Client: How does a binder grip a surface that mixes greasy side chains with acidic ones? My target is an archaeal PRC-barrel domain-containing protein, and I have a 75-residue minibinder.

Target: MSAVNPTVFHMLERLVGKRVLAVINRDFGYEGLLAVVSHEPPGVWLTESEAVILRSTVVSPIPQIVNREPKGDIFLHLDAIQRLESVSEGKPSARR

Starting binder: MRILEDVEIINGDKRLARKALRKYRRLAYRIAEMFRGSKTLKLTVAFDGVLFDVEIDIIPISDDDELWIITIRRI

Backbone model:
């Protein structure tokens, strides 16, 4: 019913192929590879994804991931996403 | 459920577009299953550094059969 701002889709399209953190609320999100941006239905598919628990403290206000649970492929409707951001270049090395 | 596909490639390298469709077909099926009753899916995907718009029009033929008209356009 409600229309999604076209600018949101343009921003999301620039992130296709990159790992992202989709924040659902202050305590919870999904991190994964942004594989598909869906305009109808409005949402995103993440692959190689993990559900993550986020925790911040007075001393460390930047949220830290305190738990991860593999979810594989997951579709997230845009209405469920509070914000979405790319994961920094400090990603795990291929030498794991 | 039986799905019959009719694929139309609007522009760009047809071989590349078919490869992109092959990679993302499974996800398209999962989206359609998750959102039963949808008449159209509109997706943007990346393959080999190229973005594609994939539009899928879903036409019920019978209780057990659907026709998917898949239009692929390079952005």
């Amino acid at each position: 019913m409600s229309a999604v701002n076209p600018t949101v889709f343009h921003m999301l399209e620039r992130l296709v192929g990159k790992r992202v953190l989709a924040v659902i609320n202050r305590d919870f999100g999904y991190e994964g590879l942004l594989a598909v941006v869906s305009h109808e239905p409005p949402g995103v598919w993440l692959t190689e994804s993990e559900a993550v628990i986020l925790r911040s403290t007075v001393v460390s206000p930047i949220p830290q991931i305190v738990n991860r649970e593999p979810k594989g492929d997951i579709f997230l409707h845009l209405d469920a996403i509070q914000r979405l951001e790319s994961v920094s270049e400090g990603k795990p090395s291929a030498r794991r | 459920m039986r799905i019959l596909e009719d694929v139309e490639i609007i522009n760009g390298d047809k071989r590349l577009a078919r490869k992109a469709l092959r990679k993302y077909r499974r996800l398209a099926y999962r989206i359609a299953e998750m959102f039963r009753g949808s008449k159209t899916l509109k997706l943007t995907v990346a393959f080999d550094g190229v973005l594609f718009d994939v539009e899928i029009d879903i036409i019920p033929i019978s209780d057990d059969d659907e026709l998917w008209i898949i239009t692929i356009r390079r952005i």

Consultant: It has to cover the nonpolar parts while accommodating charges that are costly to bury. Initially, the binder's first helix lies against target A35, V36, P41, W45 and F75. Its second strand makes backbone hydrogen bonds with target V37, H39 and E40, and its third passes target E13 and V16. All structures and outcomes here are computed, and none is measured.

Client: The first step makes L41->I and L51->E in the binder. Which direction does binding move?

Consultant: Sharply downward in the prediction, with no reliable bound arrangement. Binder L41 only grazes target E40 and P41, while L51 rests against target V16. Glutamate at 51 may put an unwelcome charge beside that valine and near target E13, though the paired substitutions share the blame. The start remains the running best.

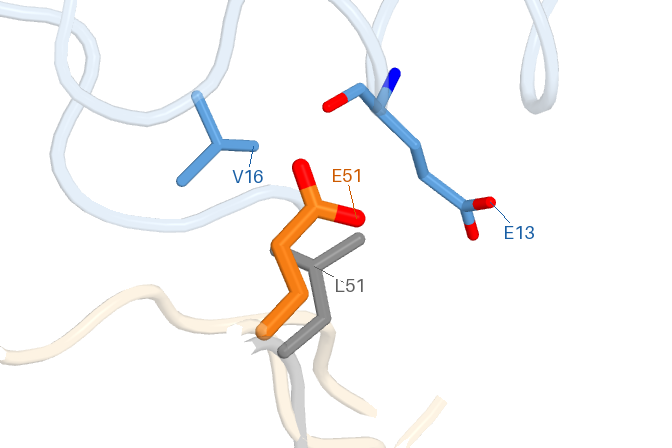
L51->E near target E13 and V16, with the old side chain gray, the new one orange and target residues blue. In every panel, a dashed line is a polar contact in that particular model; some don't hold up in repeat predictions, and the text doesn't count them.

Client: Weaker or stronger: the binder with R30->L and A46->M?

Consultant: Neither, by prediction. On the helix, leucine keeps the arginine's contact with target W45 but gives up its salt bridge to target D73. On the second strand, methionine touches target V16 as alanine does. The bridge looks dispensable, unless methionine compensates. Neither substitution is kept.

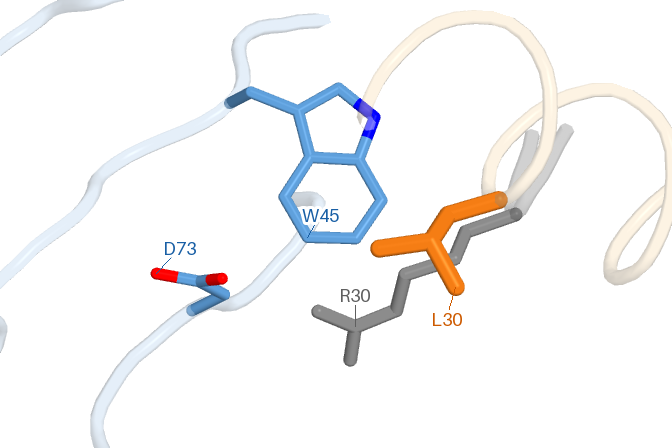
R30->L beside target W45 and D73.

Client: Does L27->W with L43->P improve binding, or is it a liability?

Consultant: It's a severe predicted liability, leaving no dependable complex. Binder L43 lies against target V36 and S38 in the pairing strand, which proline could distort because it lacks a backbone NH. Helix residue L27 only skims the area around target W45, where tryptophan might be too bulky. Both are dropped.

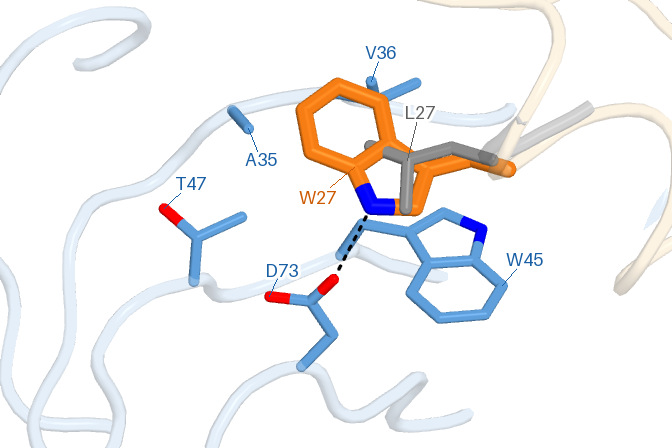
L27->W among target A35, V36, W45, T47 and D73.

Client: How would binding shift if the binder took on R30->M and L41->F?

Consultant: It would probably not shift. Methionine also preserves the contact with target W45 and loses the bridge to D73, suggesting that the arginine's hydrocarbon stretch does much of its work. Phenylalanine makes fuller contact with target P41 than leucine does, without net benefit. The start stands.

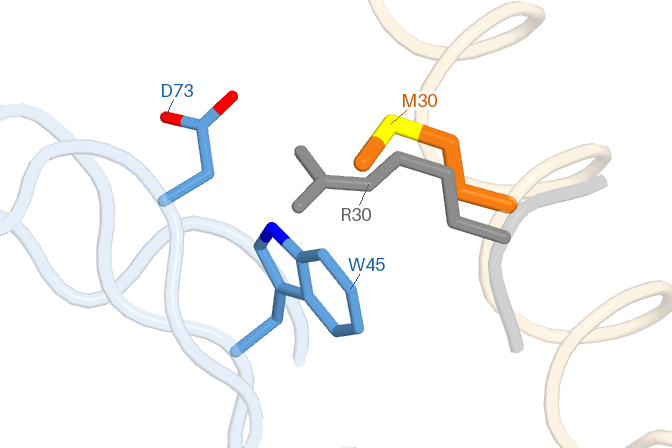
R30->M next to target W45 and D73.

Client: Tell me whether the variant with L41->F and L51->I gains or loses affinity.

Consultant: Neither; predicted affinity is about unchanged. F41 again meets target P41, and binder I31 picks up target F75. Isoleucine at 51, however, leaves target V16 and merely brushes E13. Small gains and losses may cancel, and nothing carries forward.

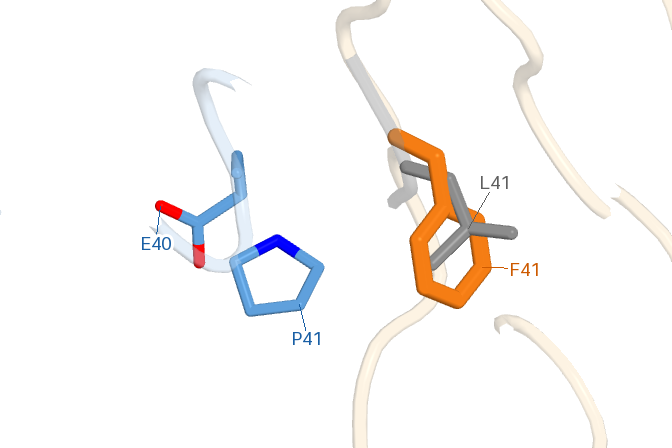
L41->F by target E40 and P41.

Client: Which direction does binding move with Y24->H and V45->L?

Consultant: Nowhere; the prediction stays roughly flat. Helix residue Y24 covers target A35 and V36, whereas histidine reaches only A35. On the second strand, leucine loosens the valine's contact with target V36. These particular contacts seem to tolerate some loss. The start is still the running best.

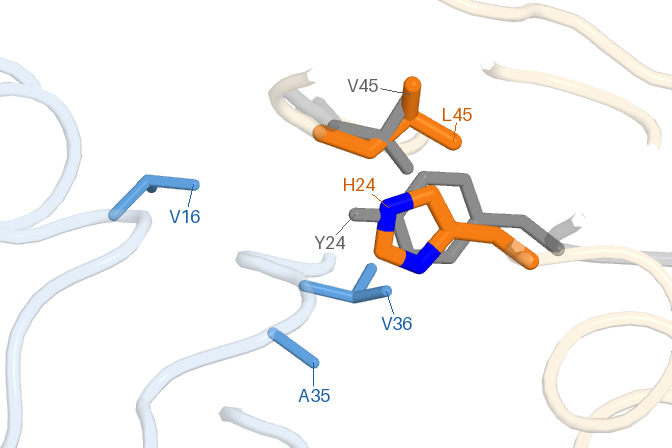
Y24->H and V45->L with target V16, A35 and V36.

Client: Weaker or stronger: the binder with L27->K and D53->R?

Consultant: Much stronger, as modelled. Binder D53, on the third strand, holds a negative charge close to target E13. Arginine replaces that repulsion with a salt bridge and also leans on target H39. Lysine at 27 settles against target W45, which leucine hardly reaches. Binder I31 gains target F75 and binder F35 gains target H77, while R26 and R30 lose their bridges to target D73. Charge reversal is an appealing explanation, but this step doesn't isolate it. The pair becomes the running best.

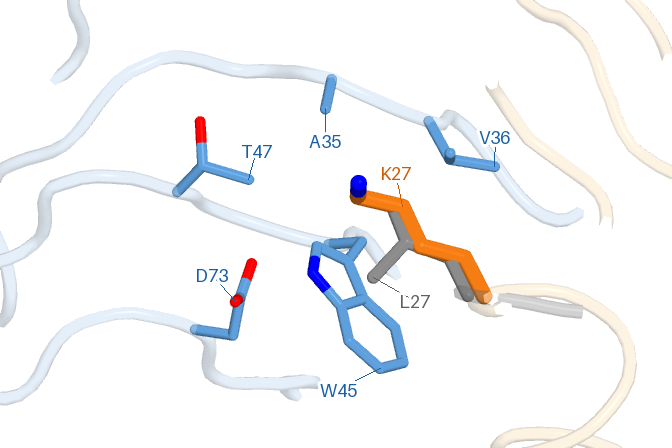
L27->K amid target A35, V36, W45, T47 and D73.

Client: Does K27->Y with L43->V improve binding, or is it a liability?

Consultant: It's a predicted liability. Tyrosine touches target V36 and T47 as well as W45, valine retains the leucine's partners V36 and S38, and binder K42 loses its packing against target E40. Wider contact doesn't ensure a better fit: the lysine's charge or the leucine's reach may matter more. We keep K27 and L43.

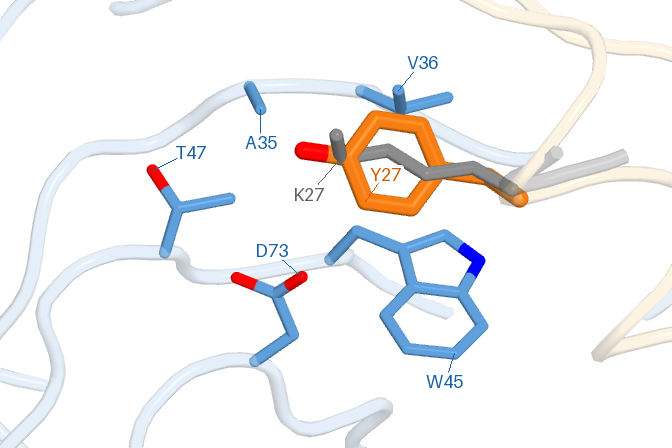
K27->Y facing target A35, V36, W45, T47 and D73.

Client: How would binding shift with L43->I and L51->F?

Consultant: It would likely weaken a great deal. Isoleucine still meets target V36 and S38, and phenylalanine still meets target V16, so the contacts don't explain the drop. Branching near the backbone at 43, or a ring at 51, may fit poorly. Both leucines stay.

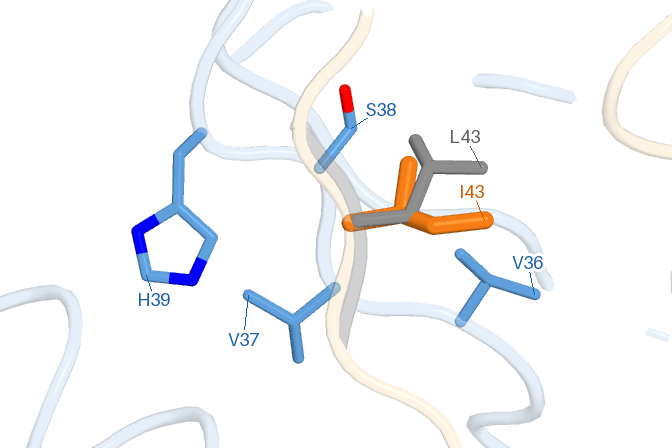
L43->I alongside target V36, V37, S38 and H39.

Client: Tell me whether the variant with L43->H and T44->F gains or loses affinity.

Consultant: It loses heavily in the prediction, and no credible complex emerges. Binder T44 hydrogen-bonds to target E13 and H39 while its backbone pairs with target V37. Phenylalanine has no hydroxyl to offer, and histidine brings polarity against target V36. Either could unsettle the strand, and neither is kept.

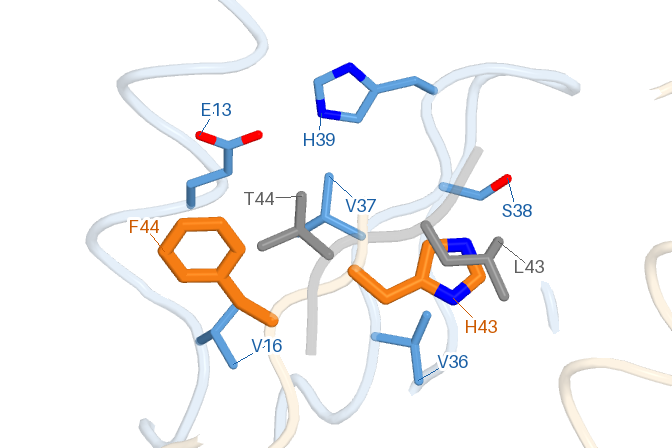
T44->F and L43->H near target E13, V16, V36, V37, S38 and H39.

Client: Which direction does binding move with L41->Y and T44->W?

Consultant: Steeply downward, with the modelled placement again uncertain. Position 41 has only glancing contact with target E40 and P41 and accepts phenylalanine in earlier steps. I therefore suspect tryptophan, which puts a large ring system where threonine fits between target E13 and H39. The running best holds.

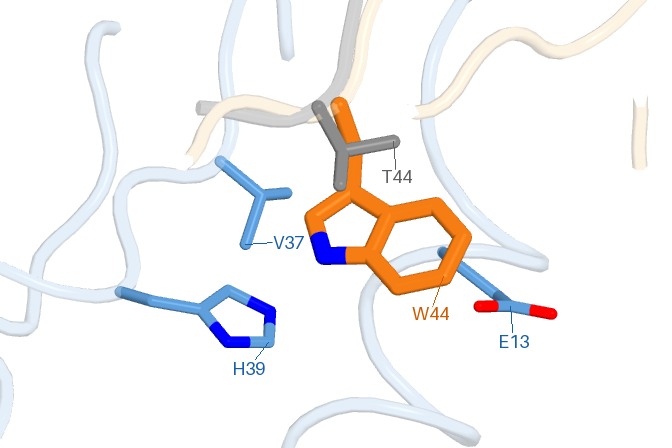
T44->W beside target E13, V37 and H39.

Client: Weaker or stronger: the binder with T44->N and R53->Q?

Consultant: Far weaker by prediction, with no trustworthy docking. Both replacements are polar, but asparagine differs from threonine in shape and suits strands less well, and neutral glutamine cannot reproduce the arginine's salt bridge. Both original residues engage target E13 and H39, so that patch probably needs more than general polarity. T44 and R53 remain.

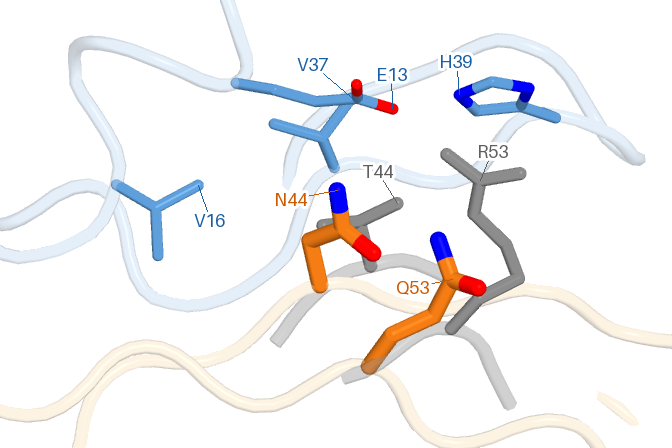
T44->N and R53->Q with target E13, V16, V37 and H39.

Client: Does F35->Y with T40->R improve binding, or is it a liability?

Consultant: It improves predicted binding. In the loop after the helix, tyrosine keeps the phenylalanine's contacts with target P41, F75 and H77. On the second strand, threonine scarcely reaches target E40, but the longer, positive arginine forms a salt bridge with it. That is the visible gain, although the tyrosine's hydroxyl could contribute. Both join the running best.

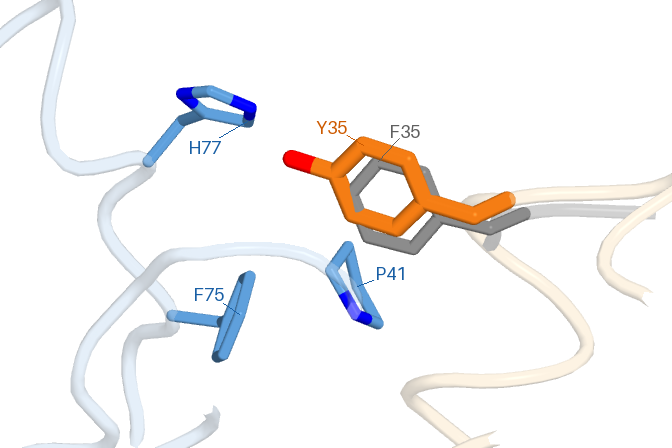
F35->Y against target P41, F75 and H77.

Client: How would binding shift with K42->Y and V45->I?

Consultant: It would likely weaken. Tyrosine preserves the backbone hydrogen bonds and packing with target H39 and E40, isoleucine still touches target V36, and binder R40 even adds packing against E40. The contacts offer no clear cause, though removing a positive charge beside that glutamate could hurt. Both are set aside.

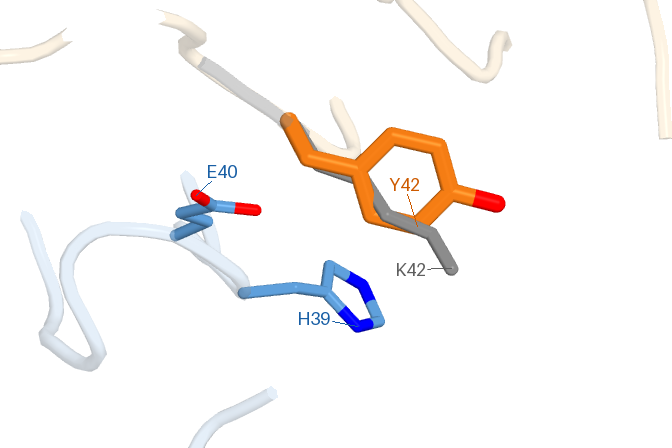
K42->Y next to target H39 and E40.

Client: Tell me whether the variant with K27->R and L67->F gains or loses affinity.

Consultant: It loses predicted affinity. Arginine lies against target W45 just as lysine does, and position 67, on the fourth strand, has no lasting target contact with either side chain. The broader arginine tip may fit less well, or phenylalanine may disturb the binder's fold. The running best is unchanged.

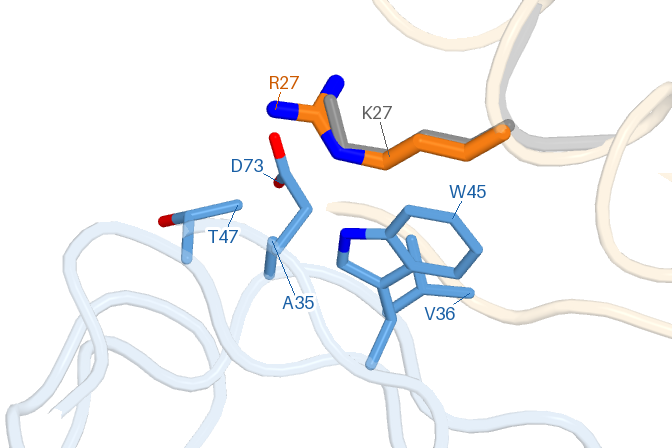
K27->R among target A35, V36, W45, T47 and D73.

Client: Which direction does binding move with Y24->F and Y35->W?

Consultant: Far downward, the prediction says. F24 still covers target A35 and V36, W35 still meets target P41, F75 and H77, and binder R30 regains its bridge to target D73. Nothing there accounts for the fall, but tryptophan may be oversized for the loop position. Neither substitution carries forward.

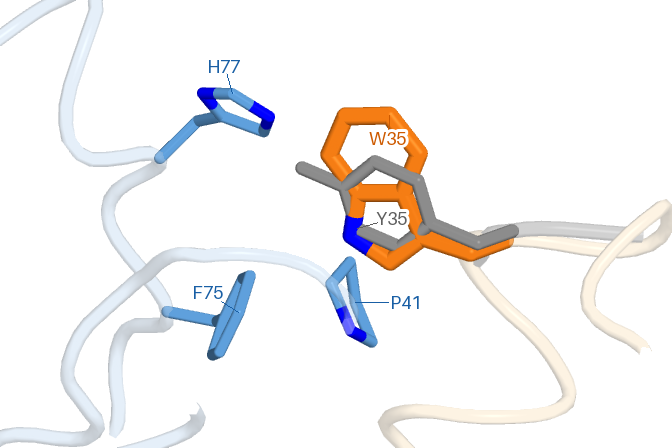
Y35->W by target P41, F75 and H77.

Client: Weaker or stronger: the binder with Y35->F and L41->P?

Consultant: Much weaker, as computed. Phenylalanine retains only target P41, losing F75 and H77, and proline just grazes target E40. Binder R40 loses its bridge to E40 and K42 its packing there, though K27 gains target V36. Since F35 reaches F75 and H77 in an earlier running best, I suspect proline of distorting the strand. Both are discarded.

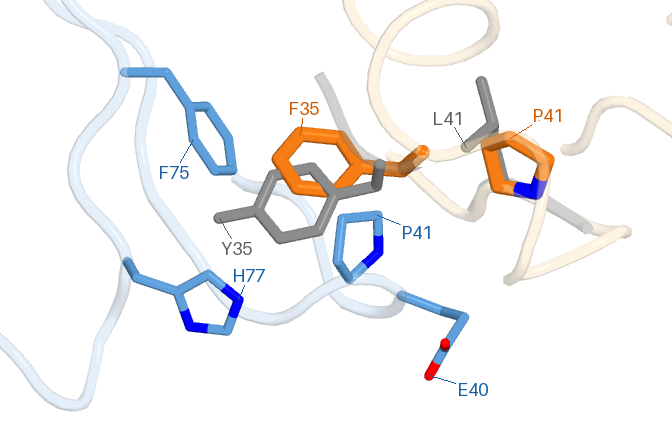
Y35->F and L41->P near target E40, P41, F75 and H77.

Client: Does Y24->N with F47->A improve binding, or is it a liability?

Consultant: It improves binding in the prediction. The smaller asparagine keeps target V36 and gives up A35, which binder K27 now touches. Binder L51 adds contact with target E13. Position 47, on the second strand, has no persistent target contact before or after. Removing bulk may let the binder settle differently, but neither substitution can take sole credit. This becomes the running best.

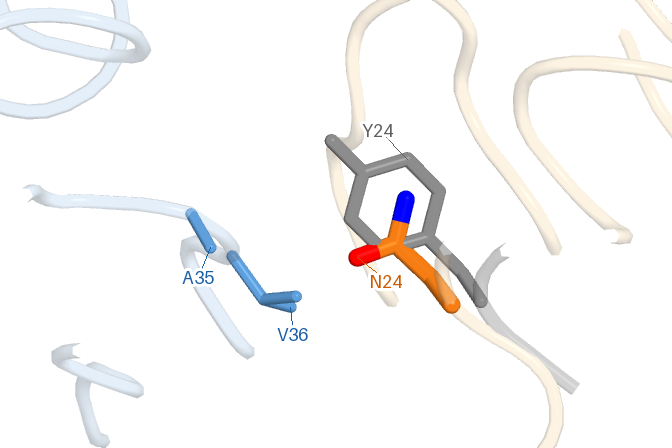
Y24->N beside target A35 and V36.

Client: Which design is best overall?

Consultant: That last one, carrying Y24->N, L27->K, F35->Y, T40->R, F47->A and D53->R. It is predicted to bind far better than the start, with a confidently modelled interface.

Final binder: MRILEDVEIINGDKRLARKALRKNRRKAYRIAEMYRGSKRLKLTVAADGVLFRVEIDIIPISDDDELWIITIRRI

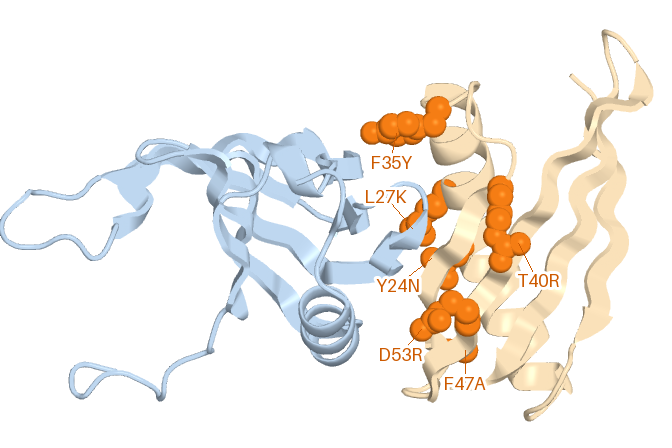
The whole final complex, with the target pale blue, the binder pale orange and side chains that differ from the start as orange spheres.

Client: So what does this target want from a binder?

Consultant: The predictions favor an intact pairing strand, with binder K42 and T44 making backbone hydrogen bonds to target V37, H39 and E40. They favor a small hydroxyl side chain at 44 for target E13 and H39, leucine at 43 and valine at 45 against target V36, and leucine at 51 against V16. Positive side chains suit the acids: binder R53 for target E13 and R40 for E40. Binder R26 also bridges to target D73 in the final design, but bridges there seem less important.

Along the helix and loop, they favor lysine at 27 against target W45, nonpolar I31 and M34 over the patch around F75, and tyrosine at 35 against P41, F75 and H77. Position 24 needs no ring.

Avoid acids near target E13, proline in the pairing strand and large rings at 44, and be wary of tryptophan at 27 or 35 and branching near the backbone at 43. Because every step pairs two substitutions, these single-position preferences remain inferences.